The target is a chemotaxis protein from an unclassified Campylobacter, possibly a single domain of it.

Target sequence: MDNNLLQQNDEHIVRALEKINSAIKNFIDMSKDEPKFKEYYIELTSIGQEIFKLHEKFHSEFKELGDCKEKFYGKCDKTTLA

The site is almost entirely helical, with charged and polar side chains surrounding a few hydrophobic ones. The binder is an antibody Fv.

Starting design: VH: QVQLVQSGAEVKKPGASVKVSCKASGYTFTSYHISWVRQAPGQGLEWMGVIYSDGSTDYAQKLQGRVTMTTDTSTSTAYMELRSLRSDDTAVYYCARVKPFRFDVWGQGTTVTVSS VL: DIQMTQSPSSLSASVGDRVTITCRASEDVVWAVSWYQQKPGKAPKLLIYAADYLQTGVPSRFSGSGSGTDFTLTISSLQPEDFATYYCQQSLDLYTFGQGTKLEIK

Structure prediction before any mutation:
């Protein structure tokens, strides 16, 4: 497994979460003058939360793989750890 | 082991500048941002600014114009320079690694004392 | 700027007590709140992030809750090592810390 691609994807997801938070903040500000924008930041928040959950799950599972006793060129098969 | 190690204590006179360093180890330095936070004696935490992994910055409005944050990616080191020091800049200065929704790793702190 | 107001500013409690500290944002921060513990002479330590996610290595007696403007840190059964100052932080629009809550032994 190419650890550079894993690091790149982690960075991409982190930056995406930052941009989503910025958009949520902007919709909150817009909703002060135009209440219909509240629906948009509620929905965008739900989407951001799902992306965050996936990112936390991926990071947790990949950390476990990195702790394997045997590594084969960046791969780790949990079924061979027993 | 992820670690942020800061430069030593500084004593300065009003009007001088101070530059605090924060050396990172144990992770890919360019993957995350560095934030700076200070704490005056007996007071709470005050966010100062962030330097992003791409070298851009955002500063607290109170400090805009007096603070400069930089990085040296070849040494994995972040720097915070505070100019035109006043006695109320006396504080412990921390660096912290920024992740989504959190500052997960902190430096040990650098005491800066400004006195005449 | 988003202001974060903690309550109470200080409290005394006994080992084994359930402790609740609150934080109110001046604007909707959705879920972008984290909590830190700080002991005298030490750097802050992350406890909770994204309102209710427990940082790795933090005891499960710590929990967070809330959304929008009202957030809570709870310690379900206070231990001797939990006497410290606690800070909330918003991270939706840059960063702002609450003023802190000092937790003392009774």
């Amino acid at each position: 497994m190419d650890n550079n691609l894993l690091q790149q994807n982690d960075e991409h997801i982190v930056r995406a979460l930052e941009k989503i938070n910025s958009a949520i903040k902007n919709f909150i500000d817009m909703s002060k003058d135009e209440p219909k924008f509240k629906e948009y930041y509620i929905e965008l928040t739900s989407i951001g939360q799902e992306i965050f959950k996936l990112h936390e799950k991926f990071h947790s599972e990949f950390k476990e793989l990195g702790d394997c006793k045997e590594k084969f060129y960046g791969k780790c098969d949990k079924t061979t750890l027993a | 082991q992820v670690q942020l190690v800061q430069s030593g204590a500084e004593v300065k006179k009003p009007g001088a500048s101070v530059k605090v360093s924060c050396k990172a180890s144990g992770y890919t330095f360019t993957s995350y941002h560095i934030s700076w936070v200070r704490q005056a004696p007996g007071q709470g935490l005050e966010w100062m600014g962030v330097i992003y992994s791409d070298g851009s910055t955002d500063y607290a409005q109170k400090l805009q114009g007096r603070v400069t944050m930089t990085t040296d990616t070849s040494t994995s080191t972040a720097y915070m320079e505070l100019r035109s020091l006043r006695s109320d800049d006396t504080a412990v200065y921390y660096c912290a690694r920024v992740k989504p929704f959190r500052f997960d790793v902190w430096g040990q702190g650098t005491t800066v004392t400004v006195s005449s | 700027d988003i202001q974060m107001t903690q309550s109470p500013s200080s409290l005394s409690a006994s080992v084994g007590d359930r402790v609740t500290i609150t934080c109110r944002a001046s604007e909707d921060v959705v879920w972008a709140v984290s909590w830190y513990q700080q002991k005298p002479g030490k750097a802050p330590k992350l406890l909770i992030y994204a309102a209710d996610y427990l940082q790795t290595g933090v005891p499960s007696r710590f929990s967070g809750s809330g959304s929008g403007t009202d957030f809570t840190l709870t310690i379900s059964s206070l231990q001797p090592e939990d006497f410290a100052t606690y800070y909330c932080q918003q991270s939706l629009d840059l960063y702002t810390f609450g003023q802190g809550t000092k937790l003392e032994i009774k």

Binder residues carry H: or L: for the heavy or light chain, numbered sequentially along each, and unprefixed residues are the target's. All structures and binding effects here are computed, so experiments could show something different. Each design is compared with its parent, the best design up to that point.

What does L:Val30 to Trp do? The valine, in CDR-L1, rests against Thr45. The mutation is predicted to destabilize the complex and is dropped. No reliable pose emerges, but an indole may be too bulky to sit so close to the helix.

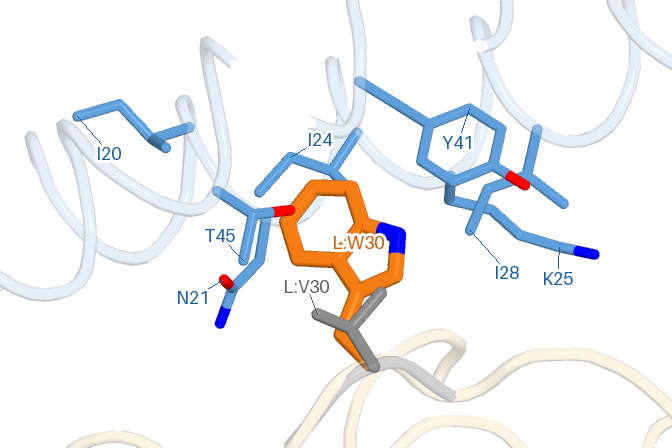
L:Val30 to Trp, laid onto the parent's pose near Ile24, Ile28 and Thr45, with the old side chain gray, the new one orange and target residues blue. The close-ups each come from a single predicted structure, whose polar contacts are dashed; the description keeps to bonds found in a majority of the models.

What about combining L:Tyr49 to Phe, L:Tyr53 to Trp and L:Asp93 to Met? Both tyrosines lie against Phe52, framework residue L:Tyr49 also contacts and hydrogen-bonds to Glu56, and the aspartate lies against Lys25. The modelled interaction gets much weaker, so the parent stays. The pose is uncertain, and the lost hydroxyls, larger ring and lost charge cannot be judged separately.

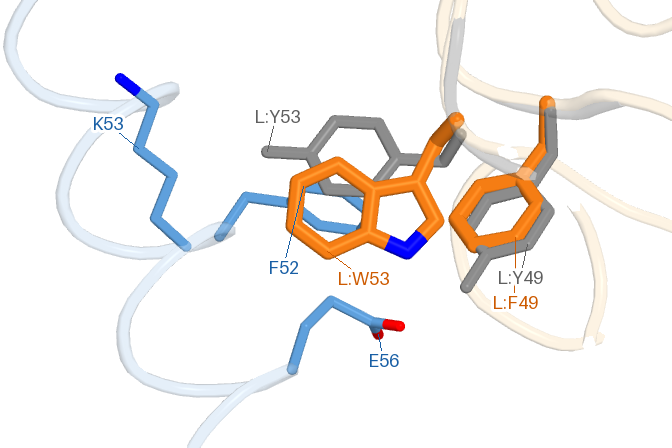
L:Tyr53 to Trp and L:Tyr49 to Phe, laid onto the parent's pose by Phe52, Lys53 and Glu56.

How does H:Thr28 to Asn fare? This CDR-H1 threonine has no consistent contact with the target. The mutation is predicted to stabilize the complex, and it is kept. Asparagine only grazes Gln7, Glu11 and Gly66, too lightly to explain the gain.

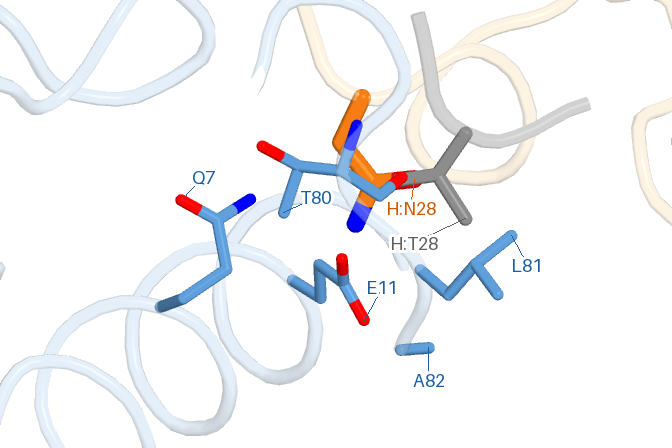
H:Thr28 to Asn, with Gln7 and Glu11.

And H:Asn28 to Asp at the same position? The amide is in light contact with Gln7, Glu11 and Gly66. With aspartate the modelled interaction gets far weaker, and asparagine stays. There is no dependable pose, but the two side chains are similar in size, which points to charge: a carboxylate could be repelled by Glu11.

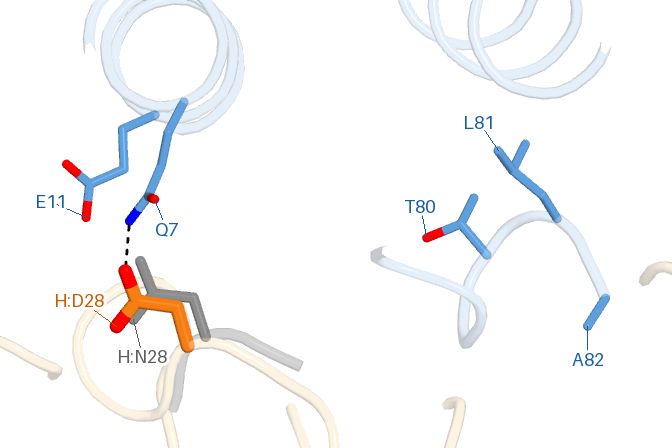
H:Asn28 to Asp, with Gln7 and Glu11.

What follows from H:His33 to Asp? The CDR-H1 histidine hydrogen-bonds to Glu18. This design is predicted to destabilize the complex and is set aside. Aspartate forms a salt bridge with Arg15, but also puts a negative charge beside Glu18 in place of the hydrogen bond, which probably costs more than the bridge returns.

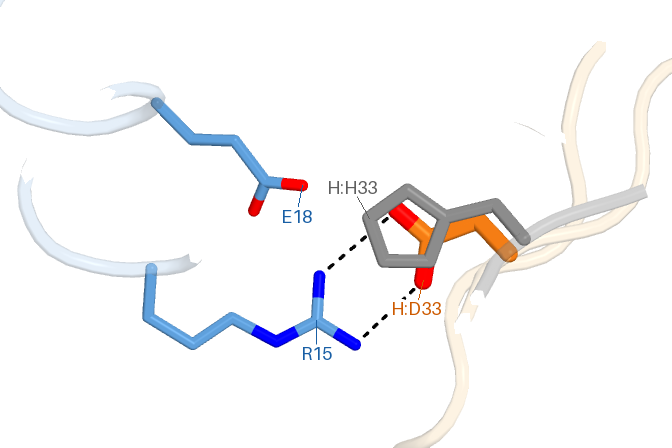
H:His33 to Asp, with Arg15 and Glu18.

How does L:Val30 to Thr compare? The valine still sits against Thr45. The modelled interaction gets stronger, making this the new parent. Threonine keeps the same contact. Unlike tryptophan, it preserves valine's compact, branched shape, and its hydroxyl may suit a partly polar spot, though no new hydrogen bond appears.

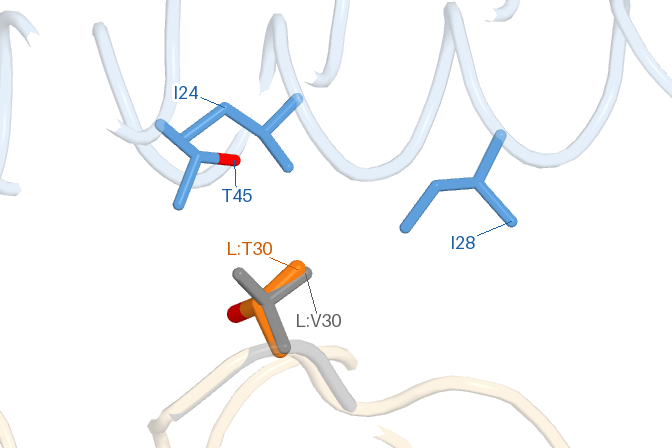
L:Val30 to Thr, with Ile24, Ile28 and Thr45.

What happens with H:Tyr32 to Gln? This CDR-H1 tyrosine hydrogen-bonds to Asp10. Predicted stability is essentially unchanged, and the parent is retained. Glutamine just brushes Arg15, the pose moves, and H:Ser31 loses its hydrogen bond to Glu11. Neither that bond nor the one to Asp10 seems essential.

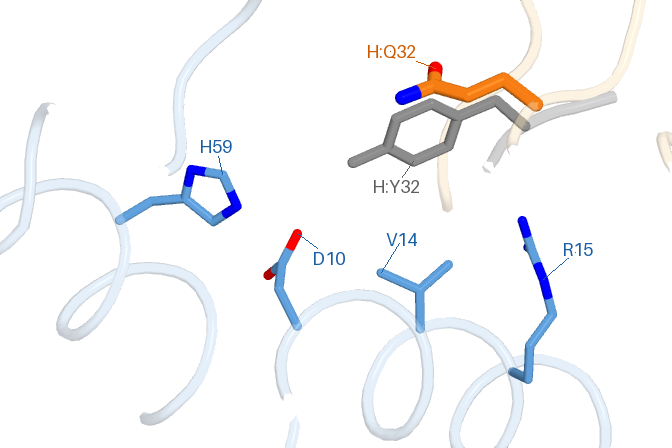
H:Tyr32 to Gln, with Asp10, Val14, Arg15 and His59.

What is the effect of H:Pro100 to Ala? The proline, in CDR-H3, nestles against Val14 and Leu17. Alanine is predicted to destabilize the complex greatly and is rejected. No trustworthy pose results. Proline's ring probably both fills this hydrophobic patch and stiffens the loop, and a methyl group would do less of each.

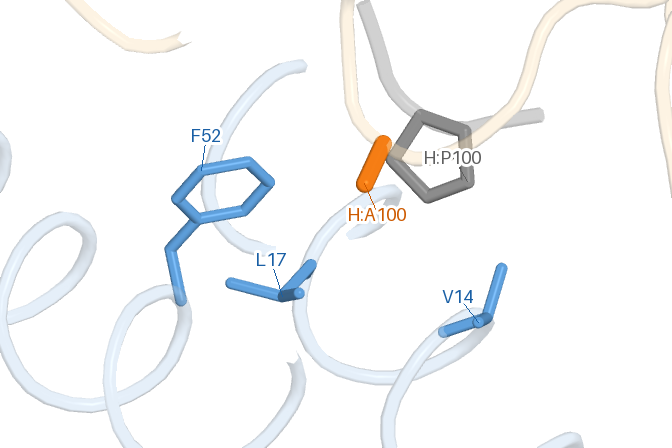
H:Pro100 to Ala, with Val14, Leu17 and Phe52.

Where does L:Asp93 to Tyr lead? The CDR-L3 aspartate lies along Lys25 and forms a salt bridge with it. The modelled interaction gets much weaker, so aspartate remains. The pose is unresolved, but lost charge pairing is a plausible cause, consistent with the earlier design that had neutral methionine here among other mutations.

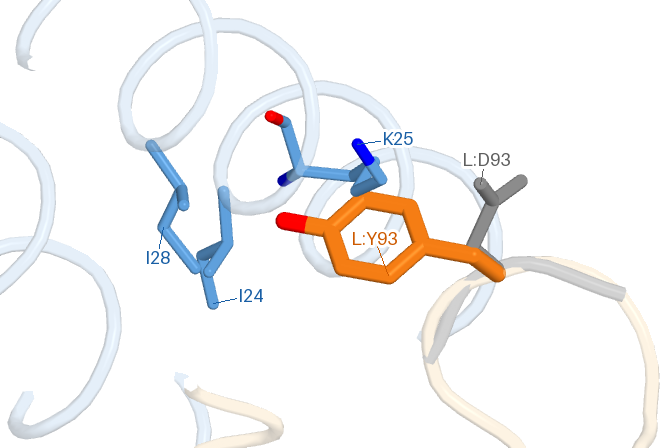
L:Asp93 to Tyr, laid onto the parent's pose near Ile24, Lys25 and Ile28.

What comes of H:Lys99 to Arg? This CDR-H3 lysine makes only glancing contact with Asp67. Arginine is predicted to stabilize the complex and is carried forward. It forms a salt bridge with Glu56 and both hydrogen-bonds to and leans on His59, probably because its broad guanidinium group can engage several partners. The pose shifts, bringing H:Pro100 onto Phe52, while H:Ser31 loses its backbone bond to Arg15 and light-chain packing on Gly48 and Glu56 lapses.

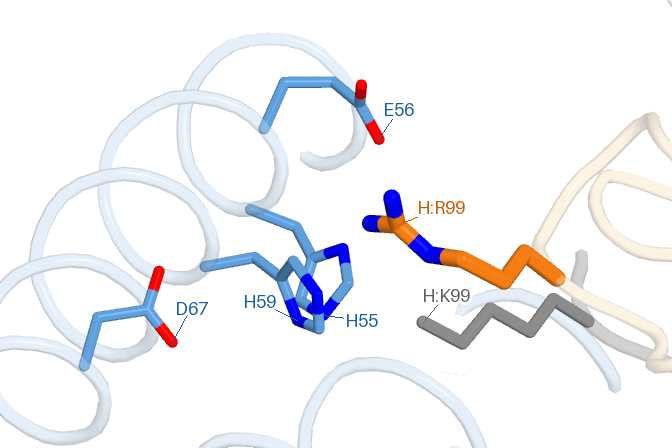
H:Lys99 to Arg, with His55, Glu56, His59 and Asp67.

How does the complex respond to L:Tyr49 to Gly? The tyrosine lies against Phe52 and hydrogen-bonds to Glu56. The modelled interaction gets far weaker, and the mutation is discarded. Glycine makes no lasting contact, and the binder shifts. H:Arg102 reaches Phe52 and CDR-H1 regains some hydrogen bonds, but H:Pro100 leaves Phe52 and light-chain packing on Ile28 and Asn21 is lost. The ring likely helps seat the whole Fv.

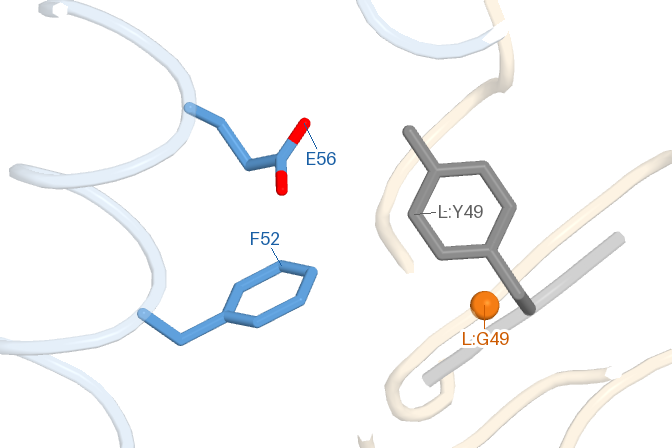
L:Tyr49 to Gly, with Phe52 and Glu56.

What if H:Ser31 to Leu, H:Tyr32 to Glu and H:Arg102 to Tyr come together? The serine hydrogen-bonds to Gln7 and Glu11, the tyrosine now rests on His59, and the CDR-H3 arginine pairs with Glu56. A large destabilization is predicted, leaving the parent in place. No pose is well defined and no single mutation can be blamed, though together they remove hydrogen-bond donors and make the binder more negative opposite an acidic surface.

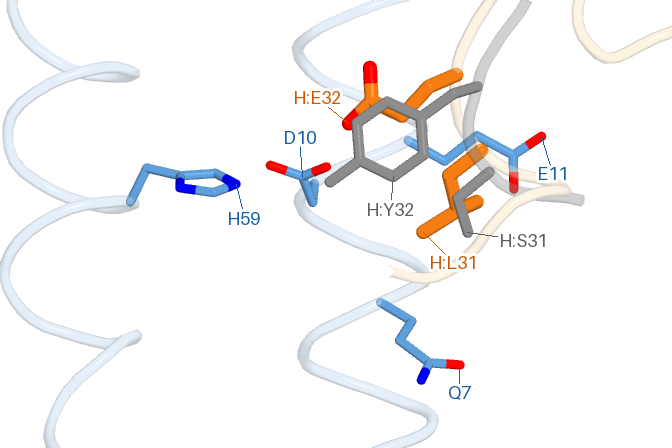
H:Ser31 to Leu and H:Tyr32 to Glu, with Gln7, Asp10, Glu11 and His59.

How about H:His33 to Asp together with H:Tyr52 to Lys and H:Phe101 to Tyr? The histidine bonds to Glu18, the CDR-H2 tyrosine has no regular contact, and the CDR-H3 phenylalanine sits against Asn21 and Phe52. The modelled interaction gets stronger, and all three are kept. H:Asp33 bridges to Arg15 and H:Lys52 to Glu18, although each also lies near a like charge. H:Tyr101 keeps the ring contacts and adds a hydrogen bond to Asn21. Elsewhere, H:Ser53 replaces H:Ser31 in bonding to Glu11, and L:Asp28 loses its bond to Tyr41. Since the aspartate was unfavorable alone, the lysine may be offsetting its clash with Glu18, but individual contributions are unknown.

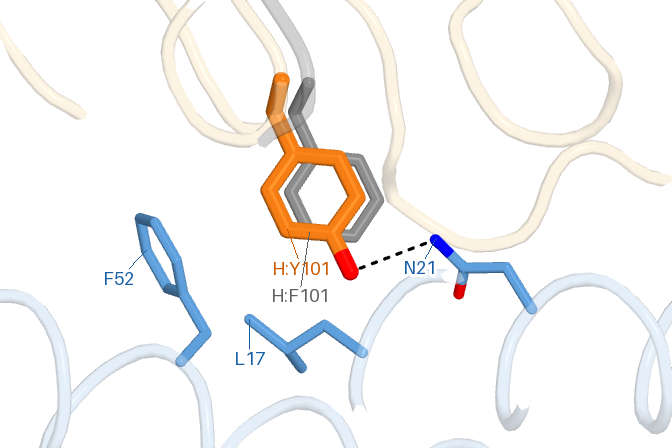
H:Phe101 to Tyr, with Leu17, Asn21 and Phe52.

What results from H:Lys52 to Gln, H:Tyr101 to Val and L:Tyr49 to Trp? The lysine lies along Arg15 and pairs with Glu18, both tyrosines touch Phe52, and H:Tyr101 also bonds to Asn21. The set is predicted to destabilize the complex severely and is not adopted. The pose is unreliable. Losing the salt bridge or reshaping the aromatic cluster around Phe52 could each be responsible.

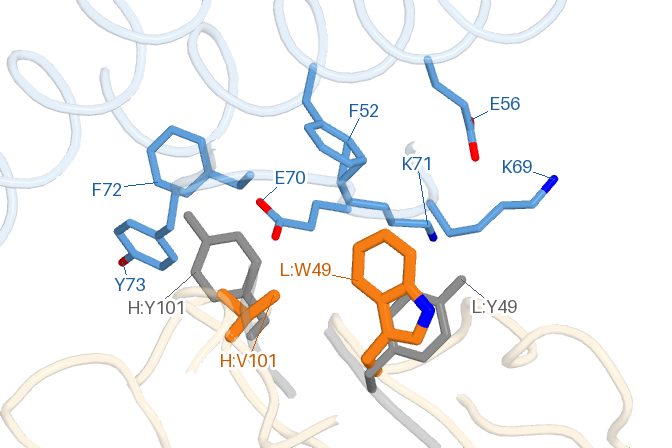
L:Tyr49 to Trp and H:Tyr101 to Val, with Phe52, Glu56, Lys71 and Phe72.

What does H:Pro100 to Ser change? The proline now presses against Leu17, Phe52 and His55. The modelled interaction gets much weaker, so proline stays. Serine only skims Val14, Phe52, His55 and Glu56, and the pose moves. New polar contacts form elsewhere, but the H:Lys52 salt bridge and the hydrogen bonds from H:Tyr32 to His59 and H:Ser53 to Glu11 disappear. As with alanine, a smaller, more flexible residue seems unable to hold this patch.

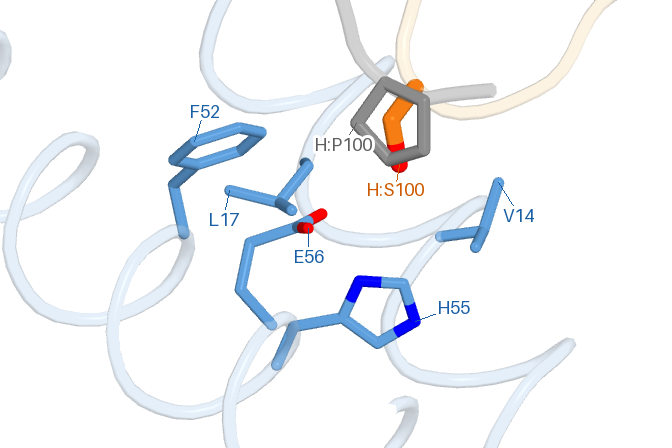
H:Pro100 to Ser, with Val14, Leu17, Phe52, His55 and Glu56.

How do H:Ser53 to Thr, L:Val29 to Ile and L:Ala32 to Pro fare together? The CDR-H2 serine hydrogen-bonds to Glu11 and Arg15, while neither CDR-L1 residue consistently touches the target. They are predicted to stabilize the complex and are kept. Threonine preserves the serine's bonds, isoleucine grazes Ile28, and proline makes no steady contact. L:Asp28 and L:Thr30 settle against Tyr41, the aspartate regaining its hydrogen bond, while L:Asp28 leaves Ile28 and L:Trp31 leaves Gly48. A subtly reshaped CDR-L1 may explain the gain, though no mutation is tested alone.

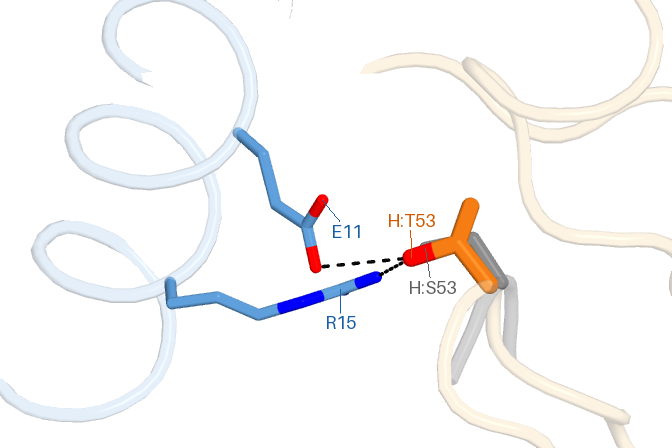
H:Ser53 to Thr, with Glu11 and Arg15.

That design is the best overall, with a confidently modelled interface and a far stronger predicted interaction than the starting Fv.

Final design: VH: QVQLVQSGAEVKKPGASVKVSCKASGYNFTSYDISWVRQAPGQGLEWMGVIKTDGSTDYAQKLQGRVTMTTDTSTSTAYMELRSLRSDDTAVYYCARVRPYRFDVWGQGTTVTVSS VL: DIQMTQSPSSLSASVGDRVTITCRASEDITWPVSWYQQKPGKAPKLLIYAADYLQTGVPSRFSGSGSGTDFTLTISSLQPEDFATYYCQQSLDLYTFGQGTKLEIK

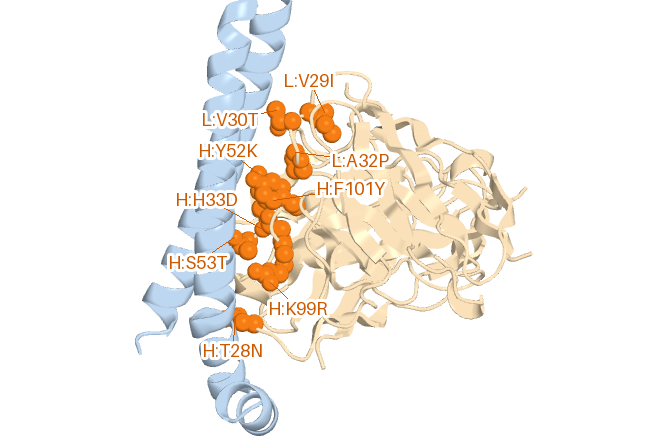
The whole final complex, with the target pale blue, the binder pale orange and side chains that differ from the start as orange spheres.

So what does this target want from a binder? The predictions favor rings around Phe52, supplied by H:Tyr101, L:Trp31, L:Tyr49 and L:Tyr53, with H:Pro100 fitted against Val14, Phe52 and His55. Around that core they favor matched charges: H:Arg99 and H:Arg102 for Glu56, acidic L:Glu27 and L:Asp93 near Lys25, and H:Asp33 together with H:Lys52 opposite Arg15 and Glu18. Compact, neutral polar side chains suit the edges, with H:Asn28 at Gln7, H:Thr53 at Glu11 and Arg15, and L:Thr30 at Tyr41 and Thr45.

The predictions argue against shrinking H:Pro100, stripping the ring from L:Tyr49, putting a bulky residue at L:30 or replacing L:Asp93 with an uncharged aromatic. They also disfavor an acid at H:28, or one at H:33 without a positive partner for Glu18.